# Recognition of a helical face on an Hpt domain

The site on this bacterial Hpt domain-containing protein poses a mixed chemical problem. Its helices present leucines, alanines and phenylalanine beside serines and charged side chains, so a partner must cover nonpolar surface while accommodating groups that are well solvated by water. The binder here is a nanobody.

Target sequence: MAYDPGTLEAALSAAVGSDLALIAELRRAFMESAERQLDLLSRARCDANWTMAALKLKGLCASFGVNSVMDLADEALESAPGDPVILRRIRDAIALVEGETRD

Starting nanobody: QLQLVESGGGLVQPGGSLRLSCAASGFTISSAIMAWVRQPHGKGLEYIATIIPDEDSKYYSDSVKGRFTISRDNAKNTLYLQMNSLKPEDTAMYYCARLVIGLGHGYMYKGQGTQVTVSS

This is the structural model for those sequences.
Amino acid sequence: MAYDPGTLEAALSAAVGSDLALIAELRRAFMESAERQLDLLSRARCDANWTMAALKLKGLCASFGVNSVMDLADEALESAPGDPVILRRIRDAIALVEGETRD
Amino acid sequence: QLQLVESGGGLVQPGGSLRLSCAASGFTISSAIMAWVRQPHGKGLEYIATIIPDEDSKYYSDSVKGRFTISRDNAKNTLYLQMNSLKPEDTAMYYCARLVIGLGHGYMYKGQGTQVTVSS
């Protein structure tokens, strides 16, 4: 059950054991926060707001061990604000994380 | 040298309030996933509240939702649990916890706990 390596659910299970309700709540917390930061990133109109949103997304992903999205947030820091390619890649990566726990 | 030190527990009547504190050292709580868990005597750990490092998003178990509030003061590196409308069922050892997740691994670090007793 908790042996699905490389997924958010597996990492959470390693941290909190077999408490399925807590794992589900923490996973939901990550997904809701990641979507909020992506929304802020997509709405950013200046360098300061873009950088802030990308750093917050990176920090969130680092805290939850979600390396795929964390690396893309790093790439966003080197991109021009509003870059549609990196925004799409981040959204796609977040969607993949959402799908990982559907089995 | 990571330390979590809980305080603020005690004896309180039903309907009363307590504020628990957790002083953290060896890491910065503003960048960590922090939680409060409790253990009633002779029972397992129960999740009650979680705060994550993004805009201090907060999540609560159904048993405490609306009555308890998790918060943190980043300048003091301190986590709080405001507990209102306390019930005898809330009697437990309360632990401050940090969830450490990374590189496909994770674990929970708890402090020593502070006892909360709700009794007439």

Residues are numbered sequentially along each chain, not by an antibody scheme. Initially, binder Ile33, Ile52 and Ile101 gather around target Phe64, while binder Asp54 and Ser57 engage target Arg36. All structures, and all judgments that binding rises, falls or holds, are computed rather than measured.

## 1. I33K/D54S

Binder Ile33 rests against target Ser63 and Phe64, while Asp54 touches target Ser33 and forms a salt bridge with Arg36. The mutant is predicted to bind far worse than the starting design. No reliable bound structure emerges; burying a charge and losing an ion pair are both plausible costs.

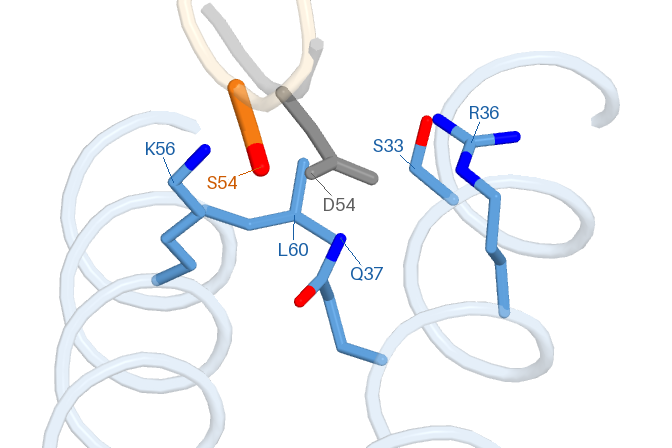
D54S near target Ser33 and Arg36, with the old side chain gray, the new one orange and target residues blue. Here and below, any dashes link polar atoms that lie close in one sampled model; some don't hold up in repeat predictions, and the text doesn't count them.

## 2. I33R

This mutation replaces only Ile33, the binder's contact with target Ser63 and Phe64. Binding is expected to fall sharply relative to the starting design. Again the complex cannot be modelled with confidence, suggesting that a long cation is poorly tolerated beside the phenyl ring.

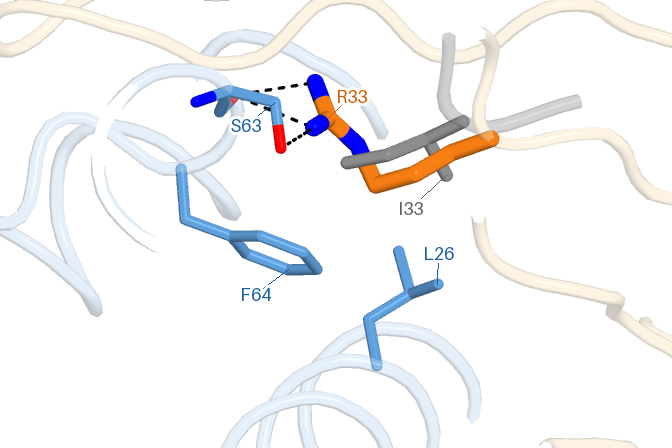
I33R near target Leu26, Ser63 and Phe64.

## 3. E55G/S57Y

Binder Glu55 has no stable partner, and Ser57 hydrogen-bonds to target Arg36. The computed result is tighter binding, making this the best design so far. Tyr57 lies against target Ala29 and Glu32, Gly55 grazes Arg36, and binder Tyr59 trades target Ala29 for Leu22. The new ring probably helps by covering more helix, though the two mutations' effects cannot be separated.

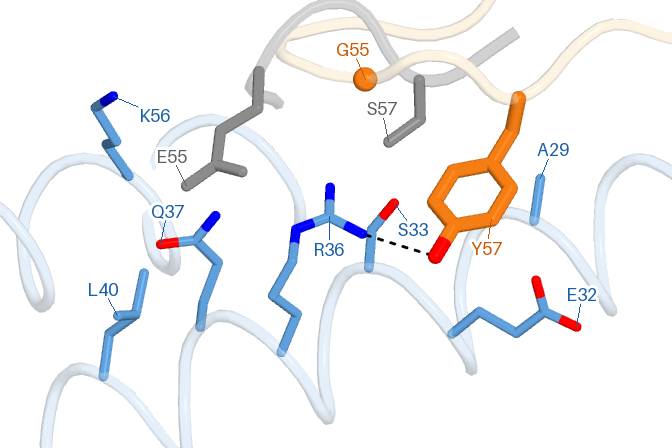
E55G/S57Y near target Ala29, Glu32, Ser33 and Arg36.

## 4. S31L

Binder Ser31 hydrogen-bonds through its backbone to target Ser63. Adding S31L should leave binding about the same, and the mutation is not kept. Leucine preserves the bond, which needs no particular side chain.

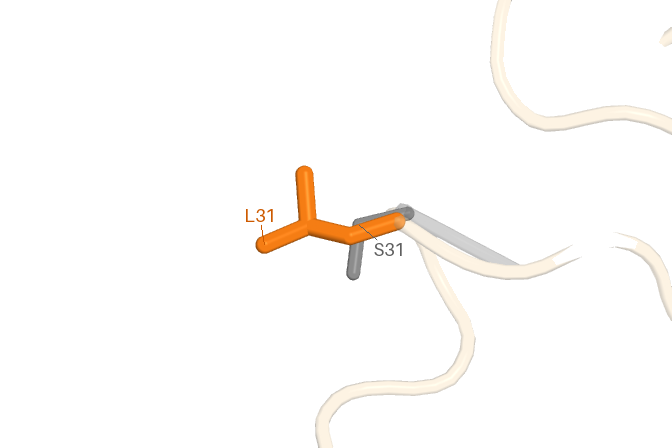
S31L, with no target residue close enough to be drawn.

## 5. G55E/M108S

Binder Gly55, which grazes target Arg36, reverts to glutamate. Met108 originally met target Ala15 and Val16 but now has no steady contact. With both mutations, the binder is predicted to hold on far more tightly, and S57Y/M108S becomes the best design so far.

Glu55 has no regular partner, Ser108 brushes target Ala15, and binder Asp56 gains a salt bridge to target Arg36. Removing an idle methionine may help, but these contacts do not clearly explain so large a gain.

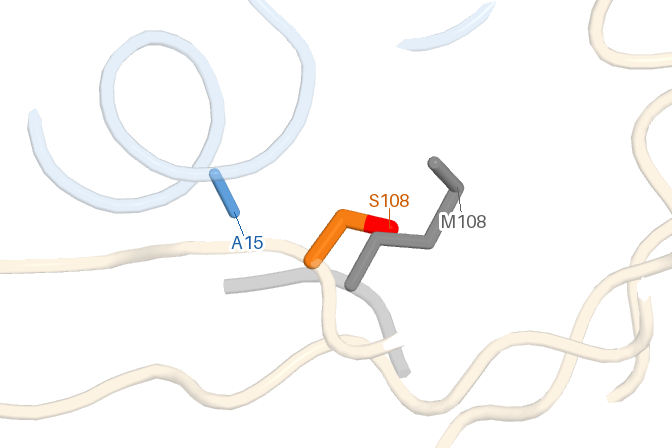
M108S beside target Ala15.

## 6. I52L/Y57S

Binder Ile52 contacts target Ala29 and Phe64, while Tyr57 now spans target Ala29, Glu32 and Ser33. The prediction is a much poorer binder than the best design so far. Leu52 keeps both partners, but Ser57 only skims Ser33 and Arg36, and binder Asp54, Asp56 and Ile101 each lose a contact. Lost aromatic coverage is a likely cause, although leucine's different branching may contribute.

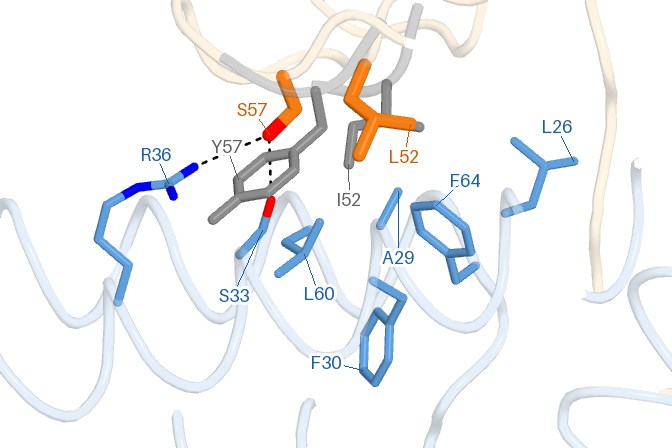
I52L/Y57S near target Ala29, Ser33, Arg36 and Phe64.

## 7. D56I

Binder Asp56 forms an ion pair with target Arg36. The D56I mutant is predicted to bind about as well and is not carried forward. Isoleucine leans against the arginine instead, suggesting that this salt bridge is replaceable.

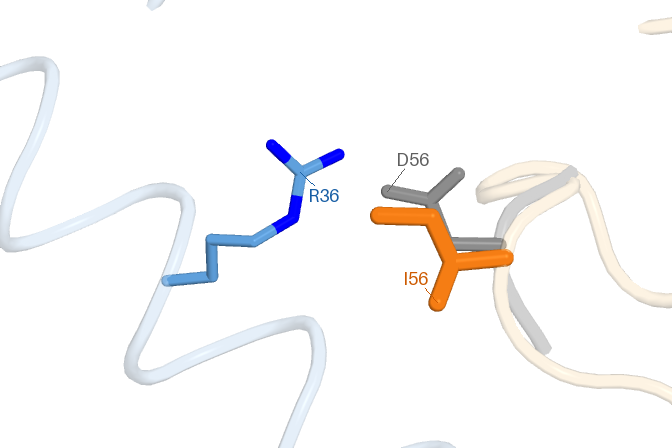
D56I beside target Arg36.

## 8. D56E/Y59F

Binder Asp56 pairs with target Arg36, and Tyr59 lies on target Leu22 and Glu25. Binding is expected to drop far below that of the best design so far. Glu56 scarcely reaches the arginine, while Phe59 keeps both neighbours. Since the salt bridge appeared replaceable, the missing hydroxyl may matter, but the contacts leave the loss unexplained.

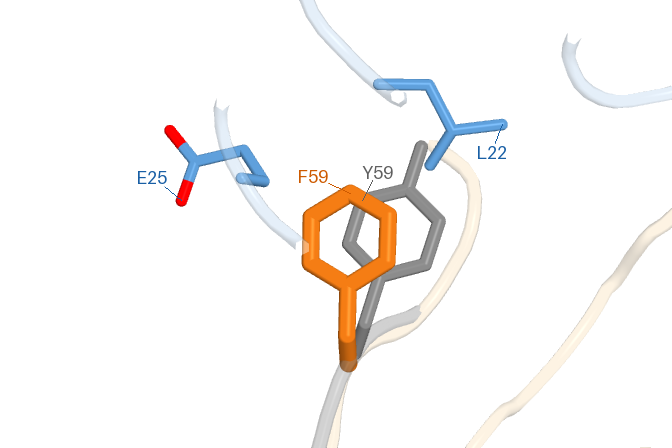
Y59F near target Leu22 and Glu25, with the old binder laid onto the new pose.

## 9. I33H/T50V

Binder Ile33 sits against target Ser63 and Phe64, and Thr50 lightly touches target Leu22 and Leu26. Computation gives much weaker binding. His33 retains both partners and adds hydrogen bonds to Ser63, Val50 meets Leu22, and binder Leu99 loses target Val16. The new bonds may not repay the cost of desolvating histidine, though valine could share responsibility.

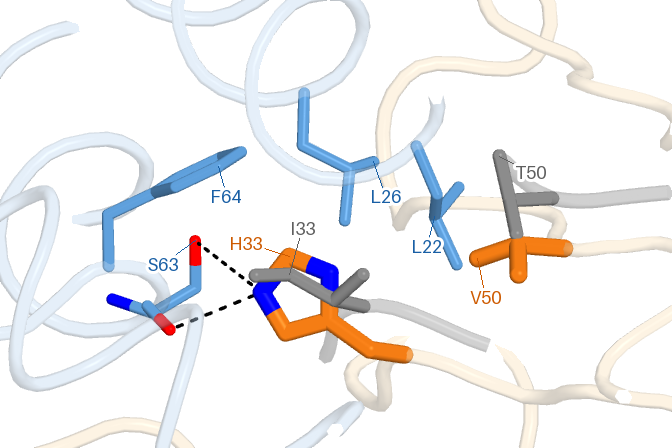
I33H/T50V near target Leu22, Leu26, Ser63 and Phe64.

## 10. T50M/D56Y

Binder Thr50 just reaches target Leu22 and Leu26, while Asp56 pairs with target Arg36. Adding these mutations should make little difference to binding, and neither is retained. Met50 settles against both leucines and Tyr56 against the arginine. Either the extra packing is worth little or the changes offset each other.

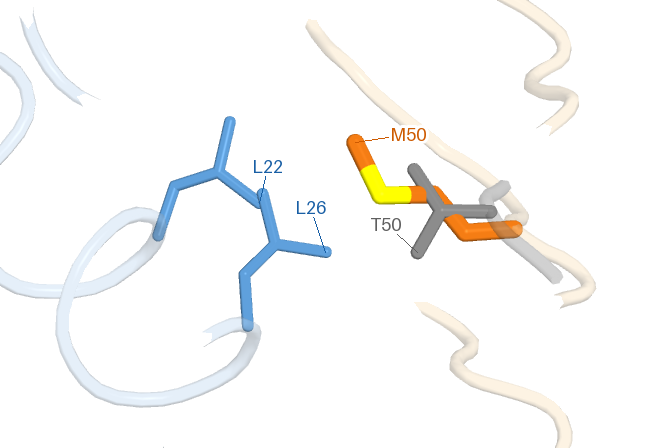
T50M beside target Leu22 and Leu26.

## 11. I52H/Y59F

Binder Ile52 touches target Ala29 and Phe64, and Tyr59 touches target Leu22 and Glu25. After these mutations, the modelled grip is far looser. The binder shifts: His52 meets target Ala62, Phe59 moves to target Ser33, Leu60 and Phe64, and binder Asp54 and Asp56 lose contacts. A polar ring may fit badly where isoleucine sat, although Y59F also featured in an earlier loss.

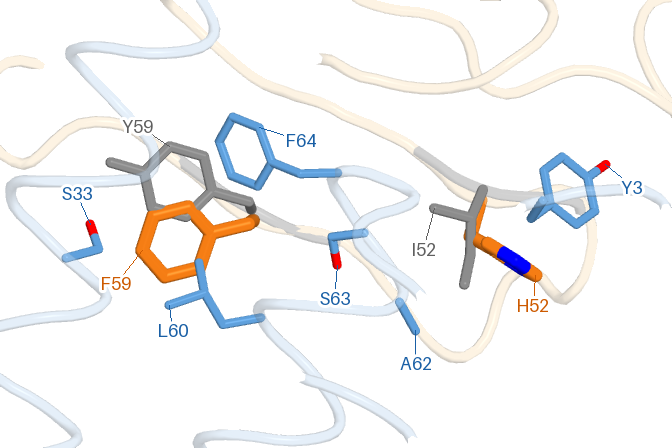
I52H/Y59F near target Ser33, Leu60, Ala62 and Phe64, with the old binder laid onto the new pose.

## 12. Y57S/S108P

Binder Tyr57 covers target Ala29, Glu32 and Ser33, while Ser108 brushes target Ala15. A much poorer binder is predicted. Ser57 merely grazes target Arg36 and Pro108 has no lasting contact, although binder Ser31 regains its backbone bond to target Ser63. Removing the ring probably costs packing, and proline may also strain the loop.

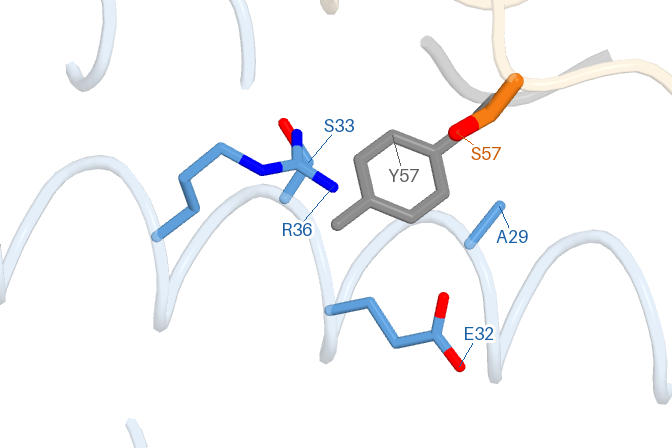
Y57S near target Ala29, Glu32, Ser33 and Arg36.

## 13. D54N/Y57F

Binder Asp54 hydrogen-bonds to target Ser33 and pairs with Arg36; Tyr57 covers target Ala29, Glu32 and Ser33. The mutant is predicted to bind worse. Phe57 keeps all three contacts, whereas Asn54 keeps only the hydrogen bond. This points to the lost charge, without excluding a role for the tyrosine hydroxyl.

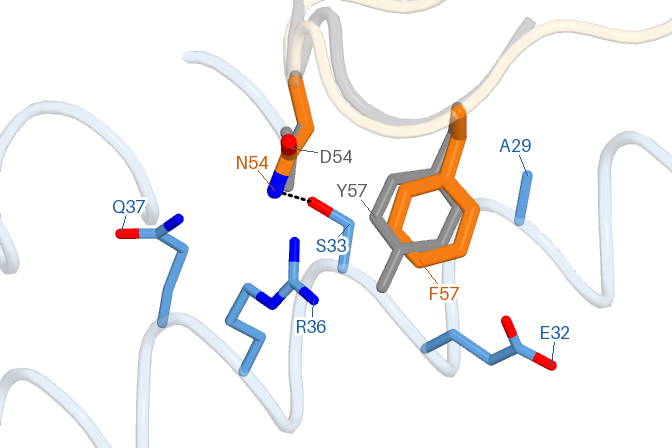
D54N/Y57F near target Ala29, Glu32, Ser33 and Arg36.

## 14. I52R/P53A

Binder Ile52 lies against target Ala29 and Phe64, and Pro53 against target Ser63. Binding is expected to decrease greatly. With no dependable bound structure, the cause is uncertain: arginine may force charge into a nonpolar contact while alanine loosens the loop.

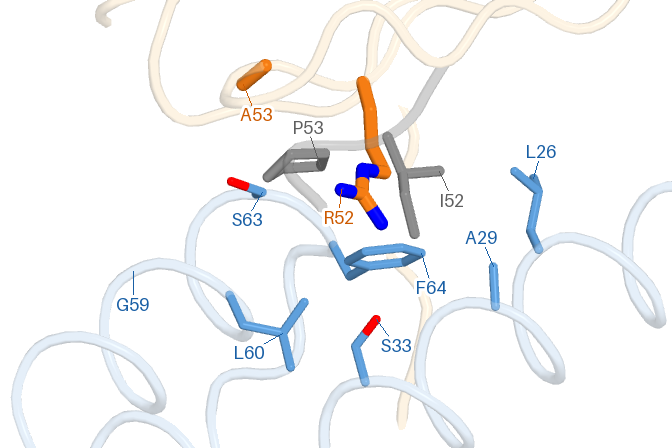
I52R/P53A near target Ala29, Ser63 and Phe64.

## 15. Y57R/Y59N

Together, binder Tyr57 and Tyr59 cover the target helix from Leu22 to Ser33. The computed binding is far weaker. Arg57 forms a salt bridge with target Glu32 but approaches the like-charged Arg36, which loses its pairing with binder Asp56. Asn59 only skims target Glu25 and Ala29. One new ion pair apparently cannot replace two aromatic surfaces.

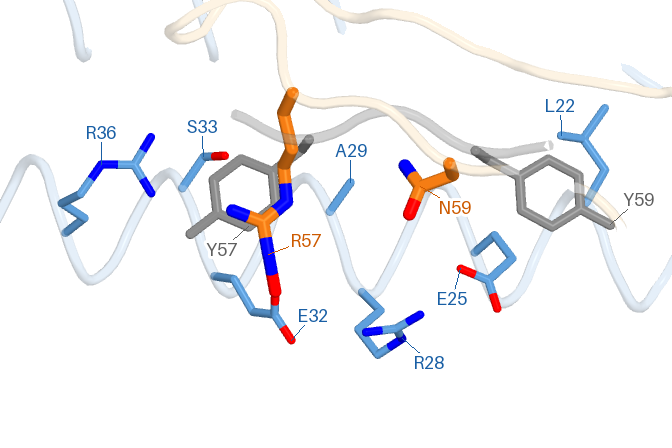
Y57R/Y59N near target Leu22, Glu25, Ala29, Glu32 and Arg36.

## 16. P53D/Y57H

Binder Pro53 rests on target Ser63, and Tyr57 on target Ala29, Glu32 and Ser33. These mutations should weaken binding greatly. Asp53 finds no stable partner, His57 touches Ala29 and hydrogen-bonds to Glu32, and binder Asp54 loses target Ser33 and Arg36. A disturbed loop probably outweighs the contacts gained by binder Ile52 and Ile101.

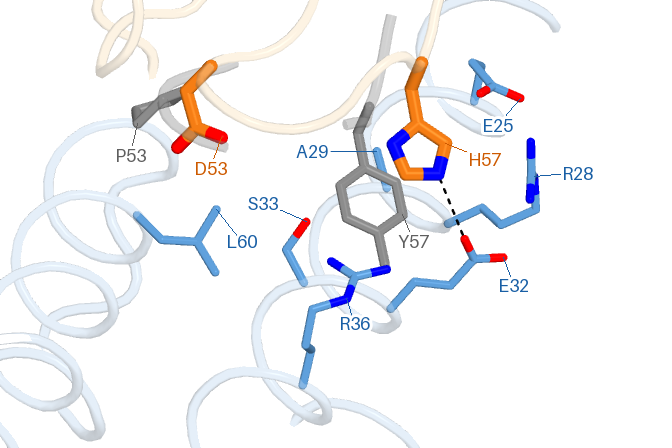
P53D/Y57H near target Ala29, Glu32, Ser33 and Arg36.

## 17. D56K

This mutation reverses the charge of binder Asp56, a salt-bridge partner of target Arg36. The binder is predicted to hold on more tightly and becomes the best design so far. Lys56 lies against the arginine despite their like charges. The contacts do not explain the gain, though attraction to the target's net negative charge is one possibility.

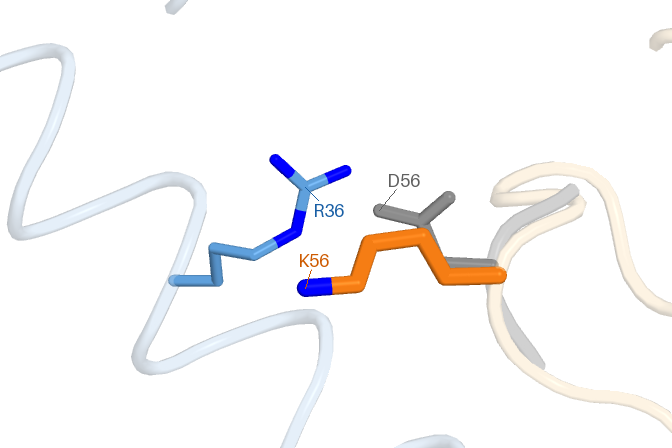
D56K beside target Arg36.

## 18. P53Y/Y57S

Binder Pro53 meets target Ser63, while Tyr57 spans target Ala29, Glu32 and Ser33. The mutant is expected to be a far poorer binder than the best design so far. No trustworthy complex emerges; crowding at position 53 and lost coverage at 57 could both contribute.

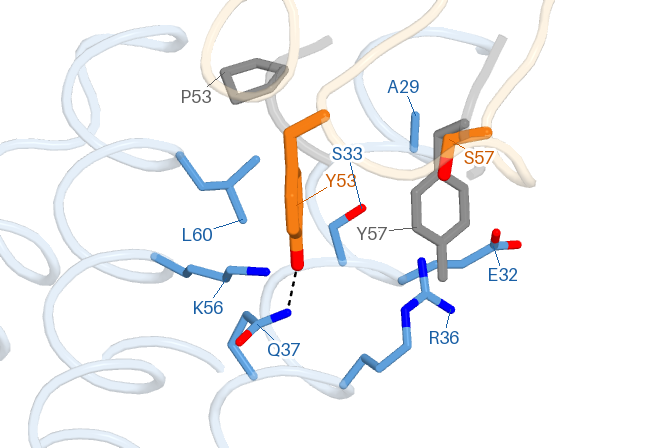
P53Y/Y57S near target Ala29, Glu32, Ser33 and Leu60.

## What the target asks of a binder

The overall best design carries D56K/S57Y/M108S. It is predicted to bind far better than the starting nanobody, and its interface is modelled with confidence.

Final sequence: QLQLVESGGGLVQPGGSLRLSCAASGFTISSAIMAWVRQPHGKGLEYIATIIPDEKYKYYSDSVKGRFTISRDNAKNTLYLQMNSLKPEDTAMYYCARLVIGLGHGYSYKGQGTQVTVSS

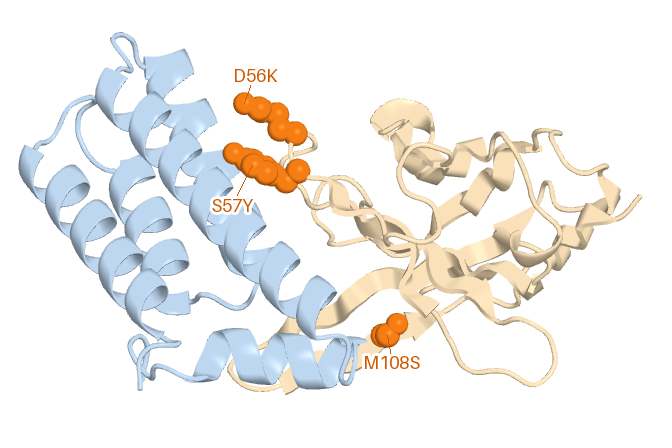
The final complex, with the target pale blue, the binder pale orange and the D56K/S57Y/M108S side chains as orange spheres.

The predictions favor a nonpolar centre, with binder Ile33, Ile52 and Ile101 around target Phe64 and Pro53 against target Ser63. Along the helix from target Leu22 to Ser33, they favor broad aromatic coverage by binder Tyr57 and Tyr59, with a carboxylate at binder position 54 to engage target Ser33 and Arg36. Binder Tyr47, Leu99 and Leu103 extend the packing but, like Ile101, were never varied.

Binder position 31 tolerates leucine, and position 56 needs no salt bridge, faring best with lysine. Serine at 108 accompanies a large predicted gain, for unclear reasons.

The predictions disfavor charged or polar replacements at binder positions 33 and 52, removal of Pro53, and replacement of Tyr57 or Tyr59. Most of these lessons rest on paired mutations, but together they suggest that a new hydrogen bond or ion pair seldom compensates for disturbing the packing on this face.